# Binder variants against a Mesorhizobium DUF982 protein

The target is a DUF982 domain-containing protein from Mesorhizobium.

Target sequence: MDRLQFFSPVRILRGQGQPVEEIDSVAEAMAFLRKWPAGRRGPVYQCAVNCCAAAMAGRMSAEEARKAFAGFARITRLLEGDRPLPVSGEDRHRADALRR

Starting binder sequence: SPEKREAEKELKELKKAVKEGADDDELNMRRANVLNAIIDYNERKAIKALQKQDKKGVGSGDSLVAIIKDLIKTVEDFLAQN

Computed backbone of the complex, before any changes:
């Protein structure tokens, strides 16, 4: 396994009718974070960036960075309003329960 | 609940790391652990609220939105202070 590869992907729902985006590595997580709107870059965003950057530098494991990025994905999906929570086989029922 | 106990444990670990002068990488790891534990705990509360509101016949979407907004505020306030 590549040092920066995630053990399991972080899955991001882009909205109704859009395909699920899977983020499989620290490099992909950083690419996603770089495109995140500047006006929505709060402390949770910054924590994810800092952890991913540390992993890129070899100071943190890819799995520790994955946890930080997954937390960011979970919380920011809720902030999007119309966006559903991330979907997986295990989490589909829970995600539906949290949708407005 | 086990999710609440995990969130309290992770918060104590972060507070301890801050007091002991842990480096930024450890602090960010601890912040991420607290974030995920708080989300897990609040998702469980949201599920329980939906079950309670289904018995009353009240629209579950409004209650869920309120719980989610409270979670977001809690997490943002926590990270701003730590």
């Amino acid at each position: 396994m590549d040092r920066l590869q995630f053990f399991s992907p972080v899955r991001i729902l882009r909205g109704q009718g859009q395909p699920v985006e899977e983020i499989d590595s620290v490099a992909e997580a950083m690419a996603f974070l770089r495109k995140w709107p500047a006006g929505r870059r709060g402390p949770v965003y910054q924590c994810a960036v800092n952890c991913c950057a540390a992993a890129m530098a070899g100071r943190m494991s890819a799995e520790e960075a994955r946890k930080a990025f997954a937390g960011f994905a979970r919380i920011t999906r809720l902030l999007e309003g119309d966006r559903p929570l991330p979907v997986s086989g295990e989490d589909r029922h829970r995600a539906d329960a949290l949708r407005r | 609940s086990p999710e609440k106990r995990e969130a309290e444990k992770e918060l104590k670990e972060l507070k301890k790391a801050v007091k002991e002068g842990a480096d930024d990488d450890e602090l960010n790891m601890r912040r991420a652990n607290v974030l995920n534990a708080i989300i897990d705990y609040n998702e469980r509360k949201a599920i329980k609220a939906l079950q309670k509101q289904d018995k009353k016949g009240v629209g579950s979407g409004d209650s869920l939105v309120a719980i989610i907004k409270d979670l977001i505020k809690t997490v943002e306030d926590f990270l701003a202070q730590n």

All structures and outcomes described here are computed predictions, and none has been tested by experiment.

## E43L, L64E and I72N

For the E43L/L64E/I72N candidate, predicted binding strength shrinks sharply relative to the start. In the starting binder, Glu43 forms a salt bridge with target Arg74, Ile72 rests against target Ile75, Leu78 and Leu79, and Leu64 has no regular partner. The candidate cannot be placed reliably on the target, perhaps because it gives up both a charge pair and a nonpolar contact. The start remains the current lead.

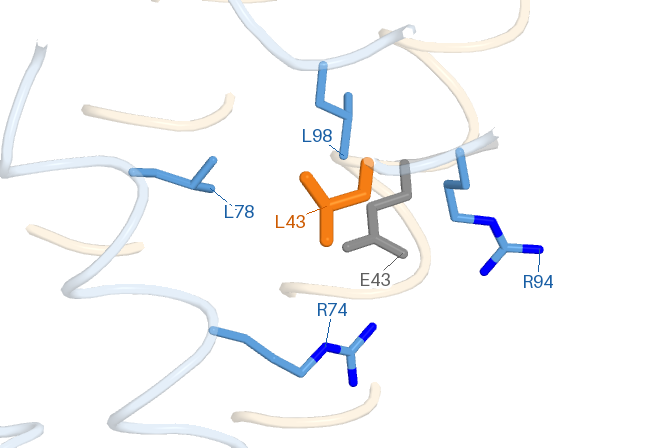
E43L overlaid on the earlier pose, with the old side chain gray, the new one orange, and target Arg74, Leu78, Arg94 and Leu98 blue. Only one of the repeated predictions is pictured each time, with dashes for its possible hydrogen bonds; some don't hold up in repeat predictions, and the text doesn't count them.

## A32N and I39A

A32N with I39A appears to impair modelled binding severely. Binder Ala32 sits against target Ala68, and binder Ile39 covers target Gly71, Arg74 and Ile75. No dependable pose emerges after the change. Asparagine may be too large and polar for the first site, or alanine too short for the second.

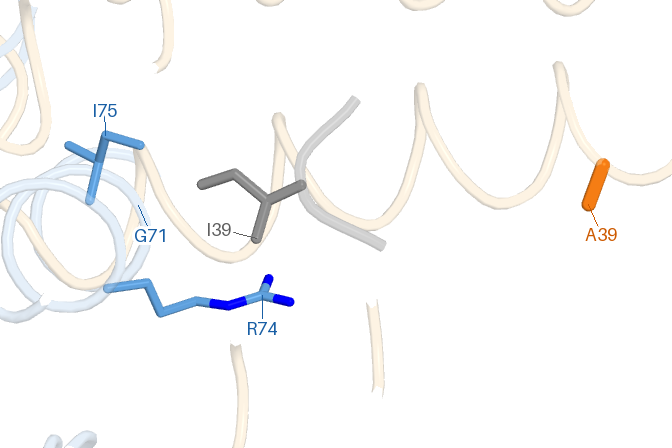
I39A overlaid on the earlier pose, beside target Gly71, Arg74 and Ile75.

## I39L and Q81N

The binder is altered by I39L and Q81N, and its predicted grip stays about as it was. Leu39 still meets target Gly71 and Arg74 and adds a backbone hydrogen bond to the latter, while binder positions 39 and 71 lose touch with target Ile75. Position 81 has no consistent contact in either form. Neither mutation is carried forward.

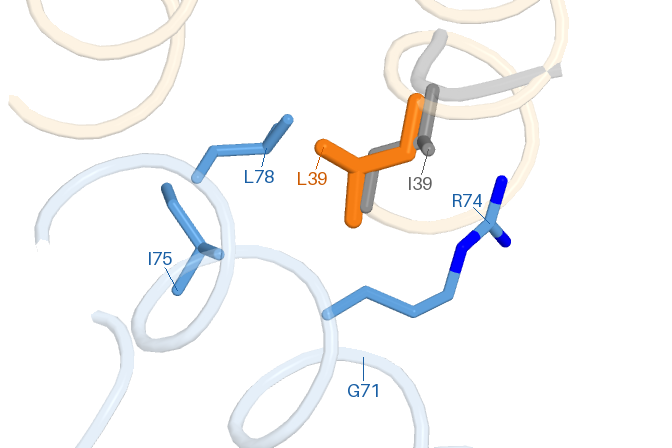
I39L with target Gly71, Arg74, Ile75 and Leu78.

## I39L and E43K

For the I39L/E43K candidate, computed binding strength falls steeply, and no reliable pose is found. Since I39L is tolerated in the previous candidate, E43K is the likelier cause. It replaces a salt-bridge partner of target Arg74 with a positive charge that should repel the arginine.

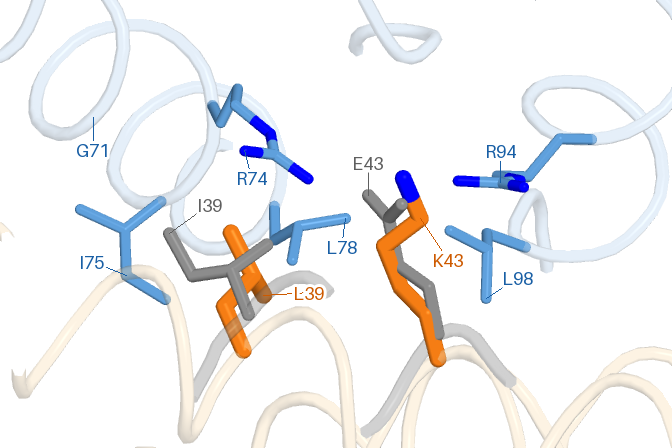
I39L and E43K overlaid on the earlier pose, near target Gly71, Arg74, Ile75 and Leu78.

## R31G, I47L and I68V

Together, R31G, I47L and I68V appear to weaken predicted binding greatly. In the current lead, Arg31 grazes target Cys47, Ile47 has no regular partner, and Ile68 leans on target Leu78. The candidate's placement is uncertain. Glycine may destabilize the binder's second helix and valine may fall short of Leu78, but these effects cannot be separated.

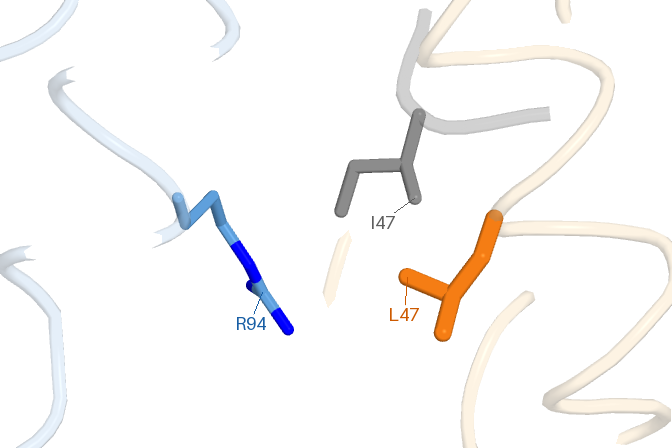
I47L overlaid on the earlier pose, with target Arg94.

## I47V and V65L

The binder receives I47V and V65L, leaving its expected hold essentially unchanged. Neither position engages the target consistently before or after, which may explain the tolerance. The pose shifts, and binder Leu71 leaves target Ile75. The start is still the current lead.

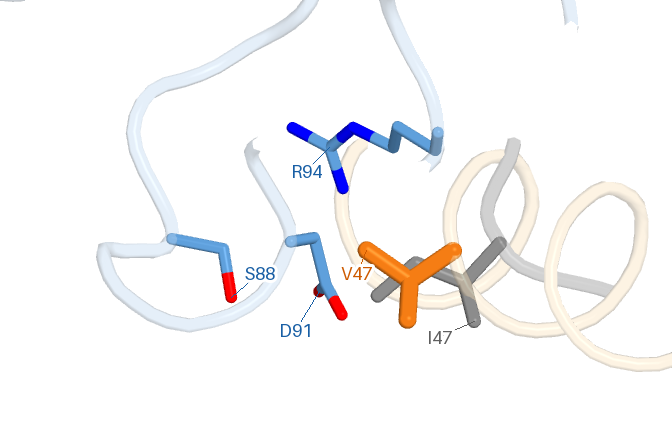
I47V with target Ser88, Asp91 and Arg94, the old binder overlaid on the new pose.

## D40E and R44E

For the D40E/R44E candidate, predicted binding strength grows. Glu40 preserves the salt bridge to target Arg74, and Glu44 brushes target Arg77, whereas Arg44 had no stable partner. An acid plausibly suits this arginine-bearing edge better than a base.

The pose also moves. Binder Arg31 gains a hydrogen bond to the backbone of target Pro43 and settles against target Cys47, while binder Leu35 trades target Gly71 for Ile75. Binder Asn36 loses its bond to target Arg74, and binder Ile68 leaves target Leu78. This candidate becomes the current lead.

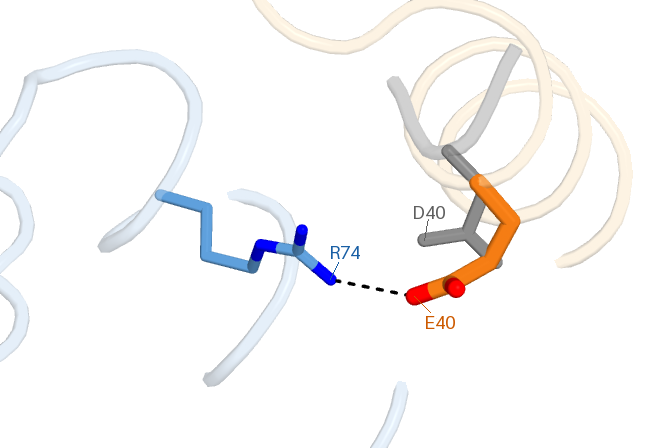
D40E beside target Arg74.

## R31K, D54Y and I67V

R31K, D54Y and I67V appear to impair computed binding heavily. In the current lead, Asp54 lies against target Gly42 and Val44 and accepts a hydrogen bond from the Val44 backbone. Tyr54 gives these up for target Leu79. Lys31 keeps the bond to target Pro43 but not the one to Gln46, and Val67 still touches Pro43. Binder Gln51 and Val58 also lose contacts, so the cost may be spread over several sites.

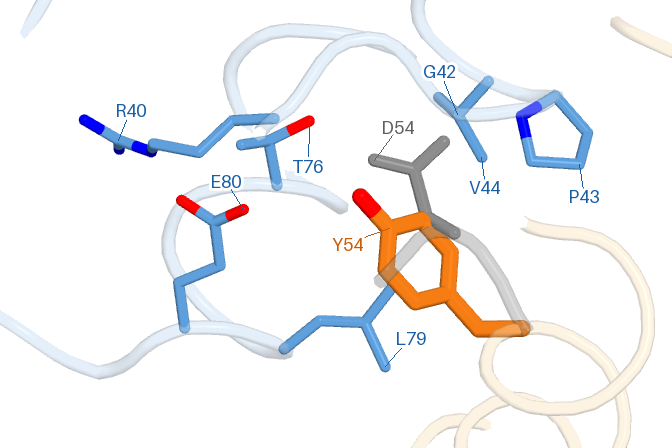
D54Y with target Gly42, Pro43, Val44 and Leu79 among the residues drawn.

## I39L, Q53F and D54W

The binder is altered by I39L, Q53F and D54W, and its modelled grip tightens. Phe53 rests on target Pro43, which Gln53 only skimmed, and aromatic rings generally pair well with proline. Trp54 loses the backbone hydrogen bond but covers target Val44 and Leu79, while Leu39 retains target Arg74 and Ile75. Binder Ile47 now reaches target Leu78 and Leu79. Added nonpolar contact may underlie the gain, and all three mutations enter the current lead.

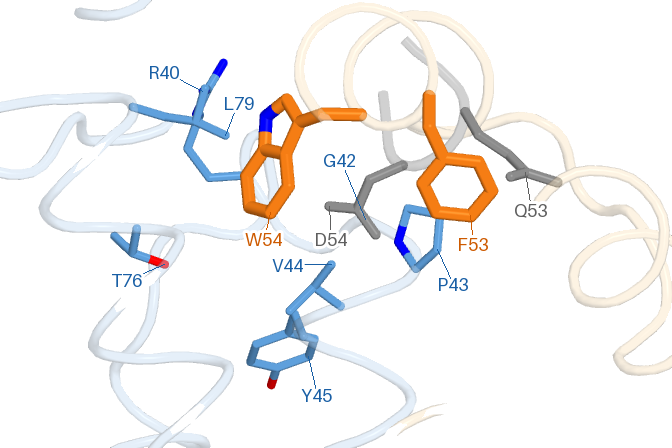
D54W and Q53F near target Gly42, Pro43, Val44, Tyr45 and Leu79.

## N36R and I47T

For the N36R/I47T candidate, expected binding strength drops sharply, leaving no trustworthy pose. The current lead's Asn36 bonds to the backbone of target Lys67, and its Ile47 nestles among target Ile75, Leu78 and Leu79. Arginine brings positive charge toward a basic region, and threonine offers less nonpolar surface, so either could be responsible.

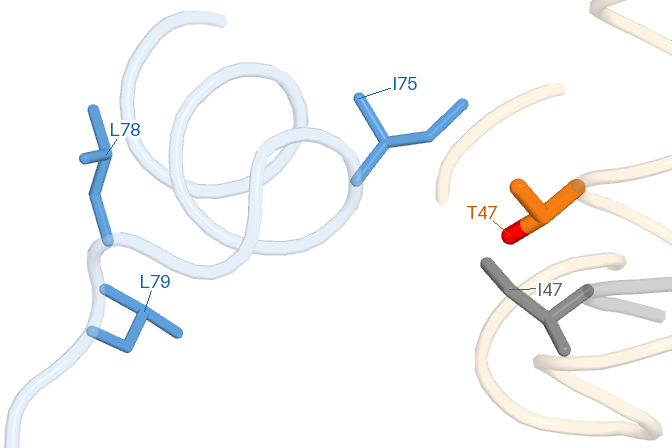
I47T with target Ile75, Leu78 and Leu79.

## M29I, A32L and L35G

M29I, A32L and L35G appear to damage predicted binding severely. Along the binder's second helix, Met29 meets target Glu64, Ala32 meets target Ala68, and Leu35 meets target Val44 and Ile75. The candidate has no well-defined placement. Leucine may crowd the space opposite Ala68, while glycine removes a nonpolar side chain and tends to loosen helices.

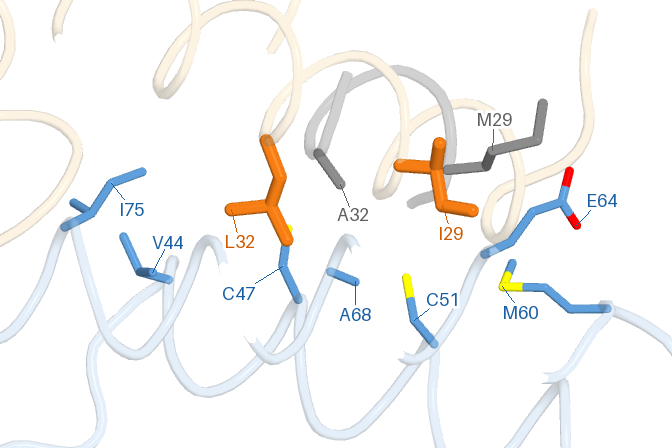
A32L and M29I near target Cys47, Cys51, Met60, Glu64 and Ala68.

## E40D and W54D

The binder takes on E40D and W54D, and its computed hold strengthens. Both restore starting residues. Asp40 keeps the salt bridge to target Arg74, while Asp54 gives up target Leu79 and recovers Gly42 and the hydrogen bond to the Val44 backbone. A carboxylate probably suits this spot because backbone NH groups are exposed at the start of a helix. Binder Arg31 also regains its bond to target Gln46.

This candidate becomes the current lead. The result suggests that the earlier gain did not depend on tryptophan.

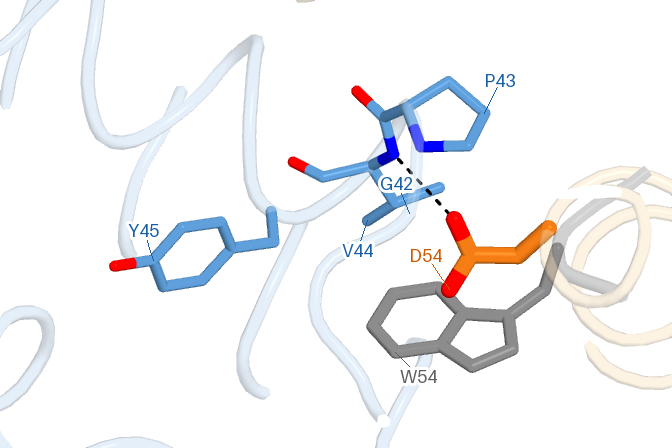
W54D with target Gly42, Pro43, Val44 and Tyr45, the old binder overlaid on the new pose.

## E44W and Q51D

For the E44W/Q51D candidate, modelled binding strength shrinks greatly. In the current lead, Glu44 forms a salt bridge with target Arg77, and Gln51 bonds to the backbone of target Ile75. Neither replacement holds a contact, and the binder adopts a different pose. Tryptophan lacks the charge and aspartate lacks glutamine's reach and donor group, which could explain the losses.

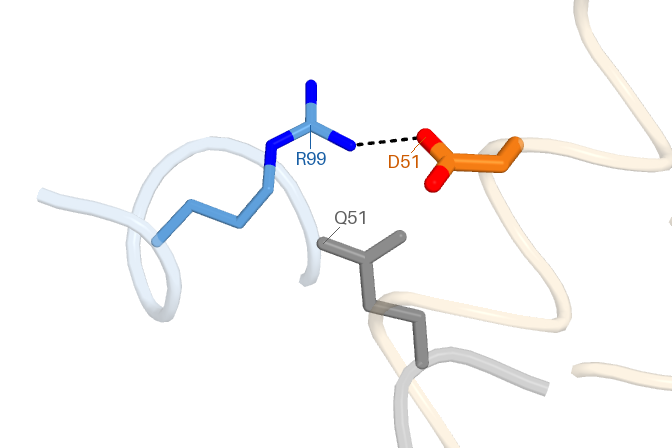
Q51D with target Arg99, the old binder overlaid on the new pose.

## N36D, F53I and I67A

N36D, F53I and I67A appear to impair predicted binding. Asp36 gains a salt bridge to target Arg74 but loses the bond to the Lys67 backbone, presumably for want of an amide donor. Ile53 still touches target Pro43, though without a ring, and Ala67 loses faint contact with target Pro43 and Gln46. Binder Arg31 also loses its hydrogen bonds. The new charge pair seems insufficient to compensate.

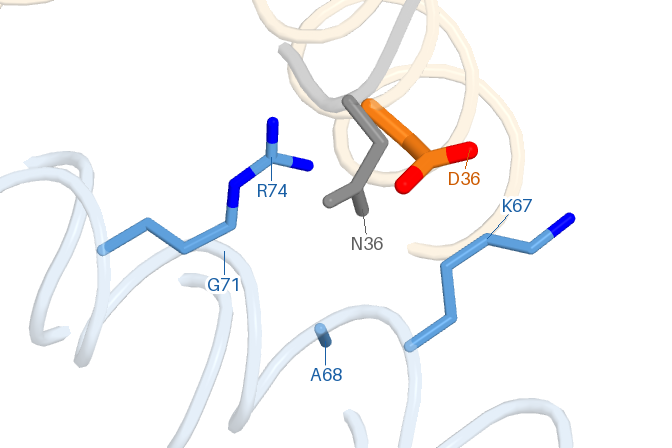
N36D with target Lys67, Ala68, Gly71 and Arg74.

## R31V and V58I

The binder is altered by R31V and V58I, and its expected grip is about the same. Val31 stays against target Cys47 but cannot make arginine's hydrogen bonds to Pro43 and Gln46. In the binder's loop, Ile58 keeps target Gly42 and Pro43 and extends to Gln46, while binder Asn28 gains a bond to target Asn50. Gains may offset losses, and the current lead is unchanged.

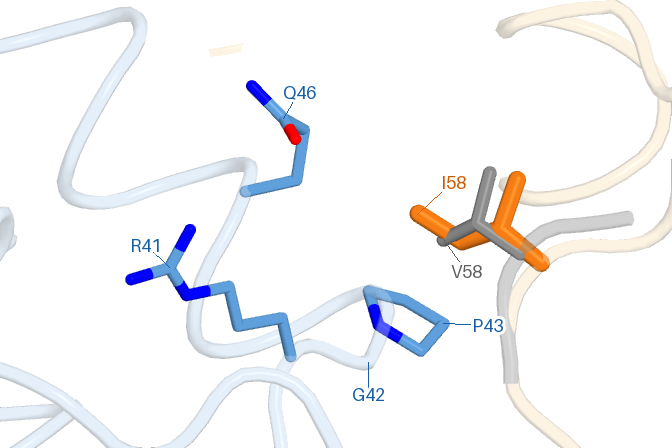
V58I with target Arg41, Gly42, Pro43 and Gln46.

## N28Y, R31M and D54E

For the N28Y/R31M/D54E candidate, predicted binding strength persists. Tyr28 keeps target Asn50, reaches Cys47 and bonds to Gln46. Met31 lies against target Pro43 and Cys47 without hydrogen bonding. Glu54 bonds to the backbone of target Gly42, Val44 and Tyr45, again consistent with an acid suiting this site. The added contacts bring no clear advantage, and the mutations are not retained.

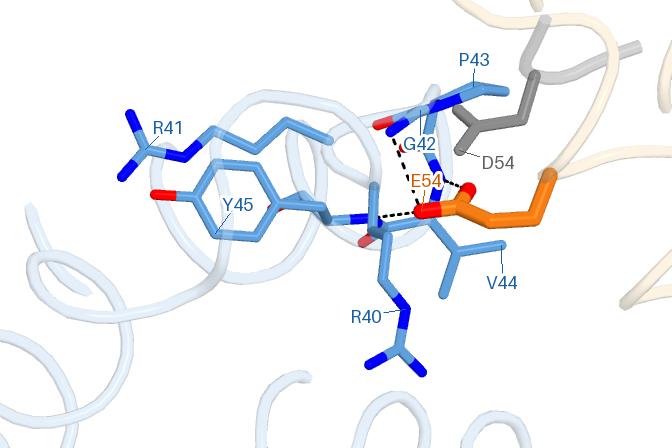
D54E beside the target stretch from Arg40 to Tyr45.

## N28M, L39M and I47T

N28M, L39M and I47T appear to weaken computed binding greatly, which the contacts do little to explain. Met28 keeps target Asn50 and adds Met60, Met39 keeps target Arg74 and Ile75, and Thr47 still touches target Arg77. Binder Arg31 loses its hydrogen bonds, but the previous two candidates tolerate that. I47T also features in an earlier large decline, although it is never tested alone.

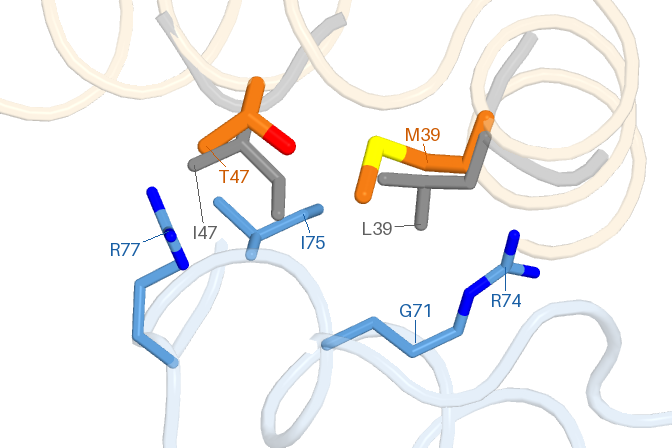
L39M and I47T with target Gly71, Arg74, Ile75 and Arg77.

## N33V, N36L and D40G

The binder receives N33V, N36L and D40G, and its modelled grip loosens drastically. Val33 and Leu36 cannot make the asparagines' hydrogen bonds to target Lys67, although Leu36 lies against Lys67 and Ala68. Gly40 forfeits the salt bridge to target Arg74. The pose shifts, and binder Asp25 parts from target Arg59. The combined loss of polar links is a plausible cause.

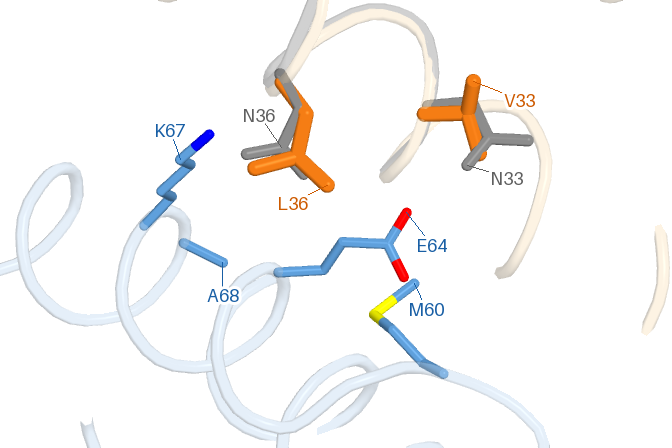
N36L and N33V with target Met60, Glu64, Lys67 and Ala68, the old binder overlaid on the new pose.

## The design carrying I39L, R44E and Q53F

The best design overall is the lead obtained with E40D and W54D. It differs from the start by I39L, R44E and Q53F, is predicted to bind far better, and has a confidently modelled interface.

Final binder sequence: SPEKREAEKELKELKKAVKEGADDDELNMRRANVLNAILDYNEEKAIKALQKFDKKGVGSGDSLVAIIKDLIKTVEDFLAQN

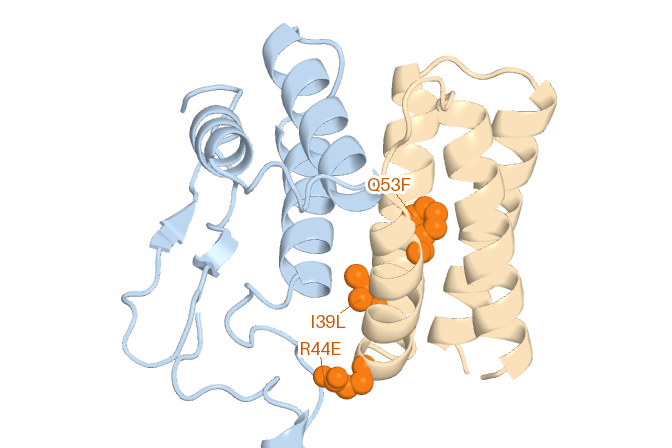
The whole final complex, with the target pale blue, the binder pale orange and side chains that differ from the start as orange spheres.

## What the predictions favor

The predictions favor an interface carried by the binder's second and third helices, although individual roles are inferred from grouped mutations. Acidic side chains face the target's arginines: binder Asp25 pairs with Arg59, Asp40 and Glu43 with Arg74, and Glu44 with Arg77. Neutral amides supply hydrogen bonds, from binder Asn33 and Asn36 to target Lys67 and from binder Gln51 to the backbone of target Ile75.

Binder Leu35, Leu39 and Leu50 give target Ile75 a nonpolar cover, while small binder Ala32 faces target Ala68. Around target Gly42, Pro43 and Val44, the favored binder offers an aromatic ring at 53, an acid at 54 and a branched nonpolar residue at 58. Binder positions 28 and 31 accept some variety.

The changes to avoid are those seen in candidates with much weaker predicted binding. On the binder, these include removing the acids at 40, 43 or 44, replacing the amides at 33, 36 or 51, enlarging Ala32, placing threonine at 47, and introducing glycine into the second helix.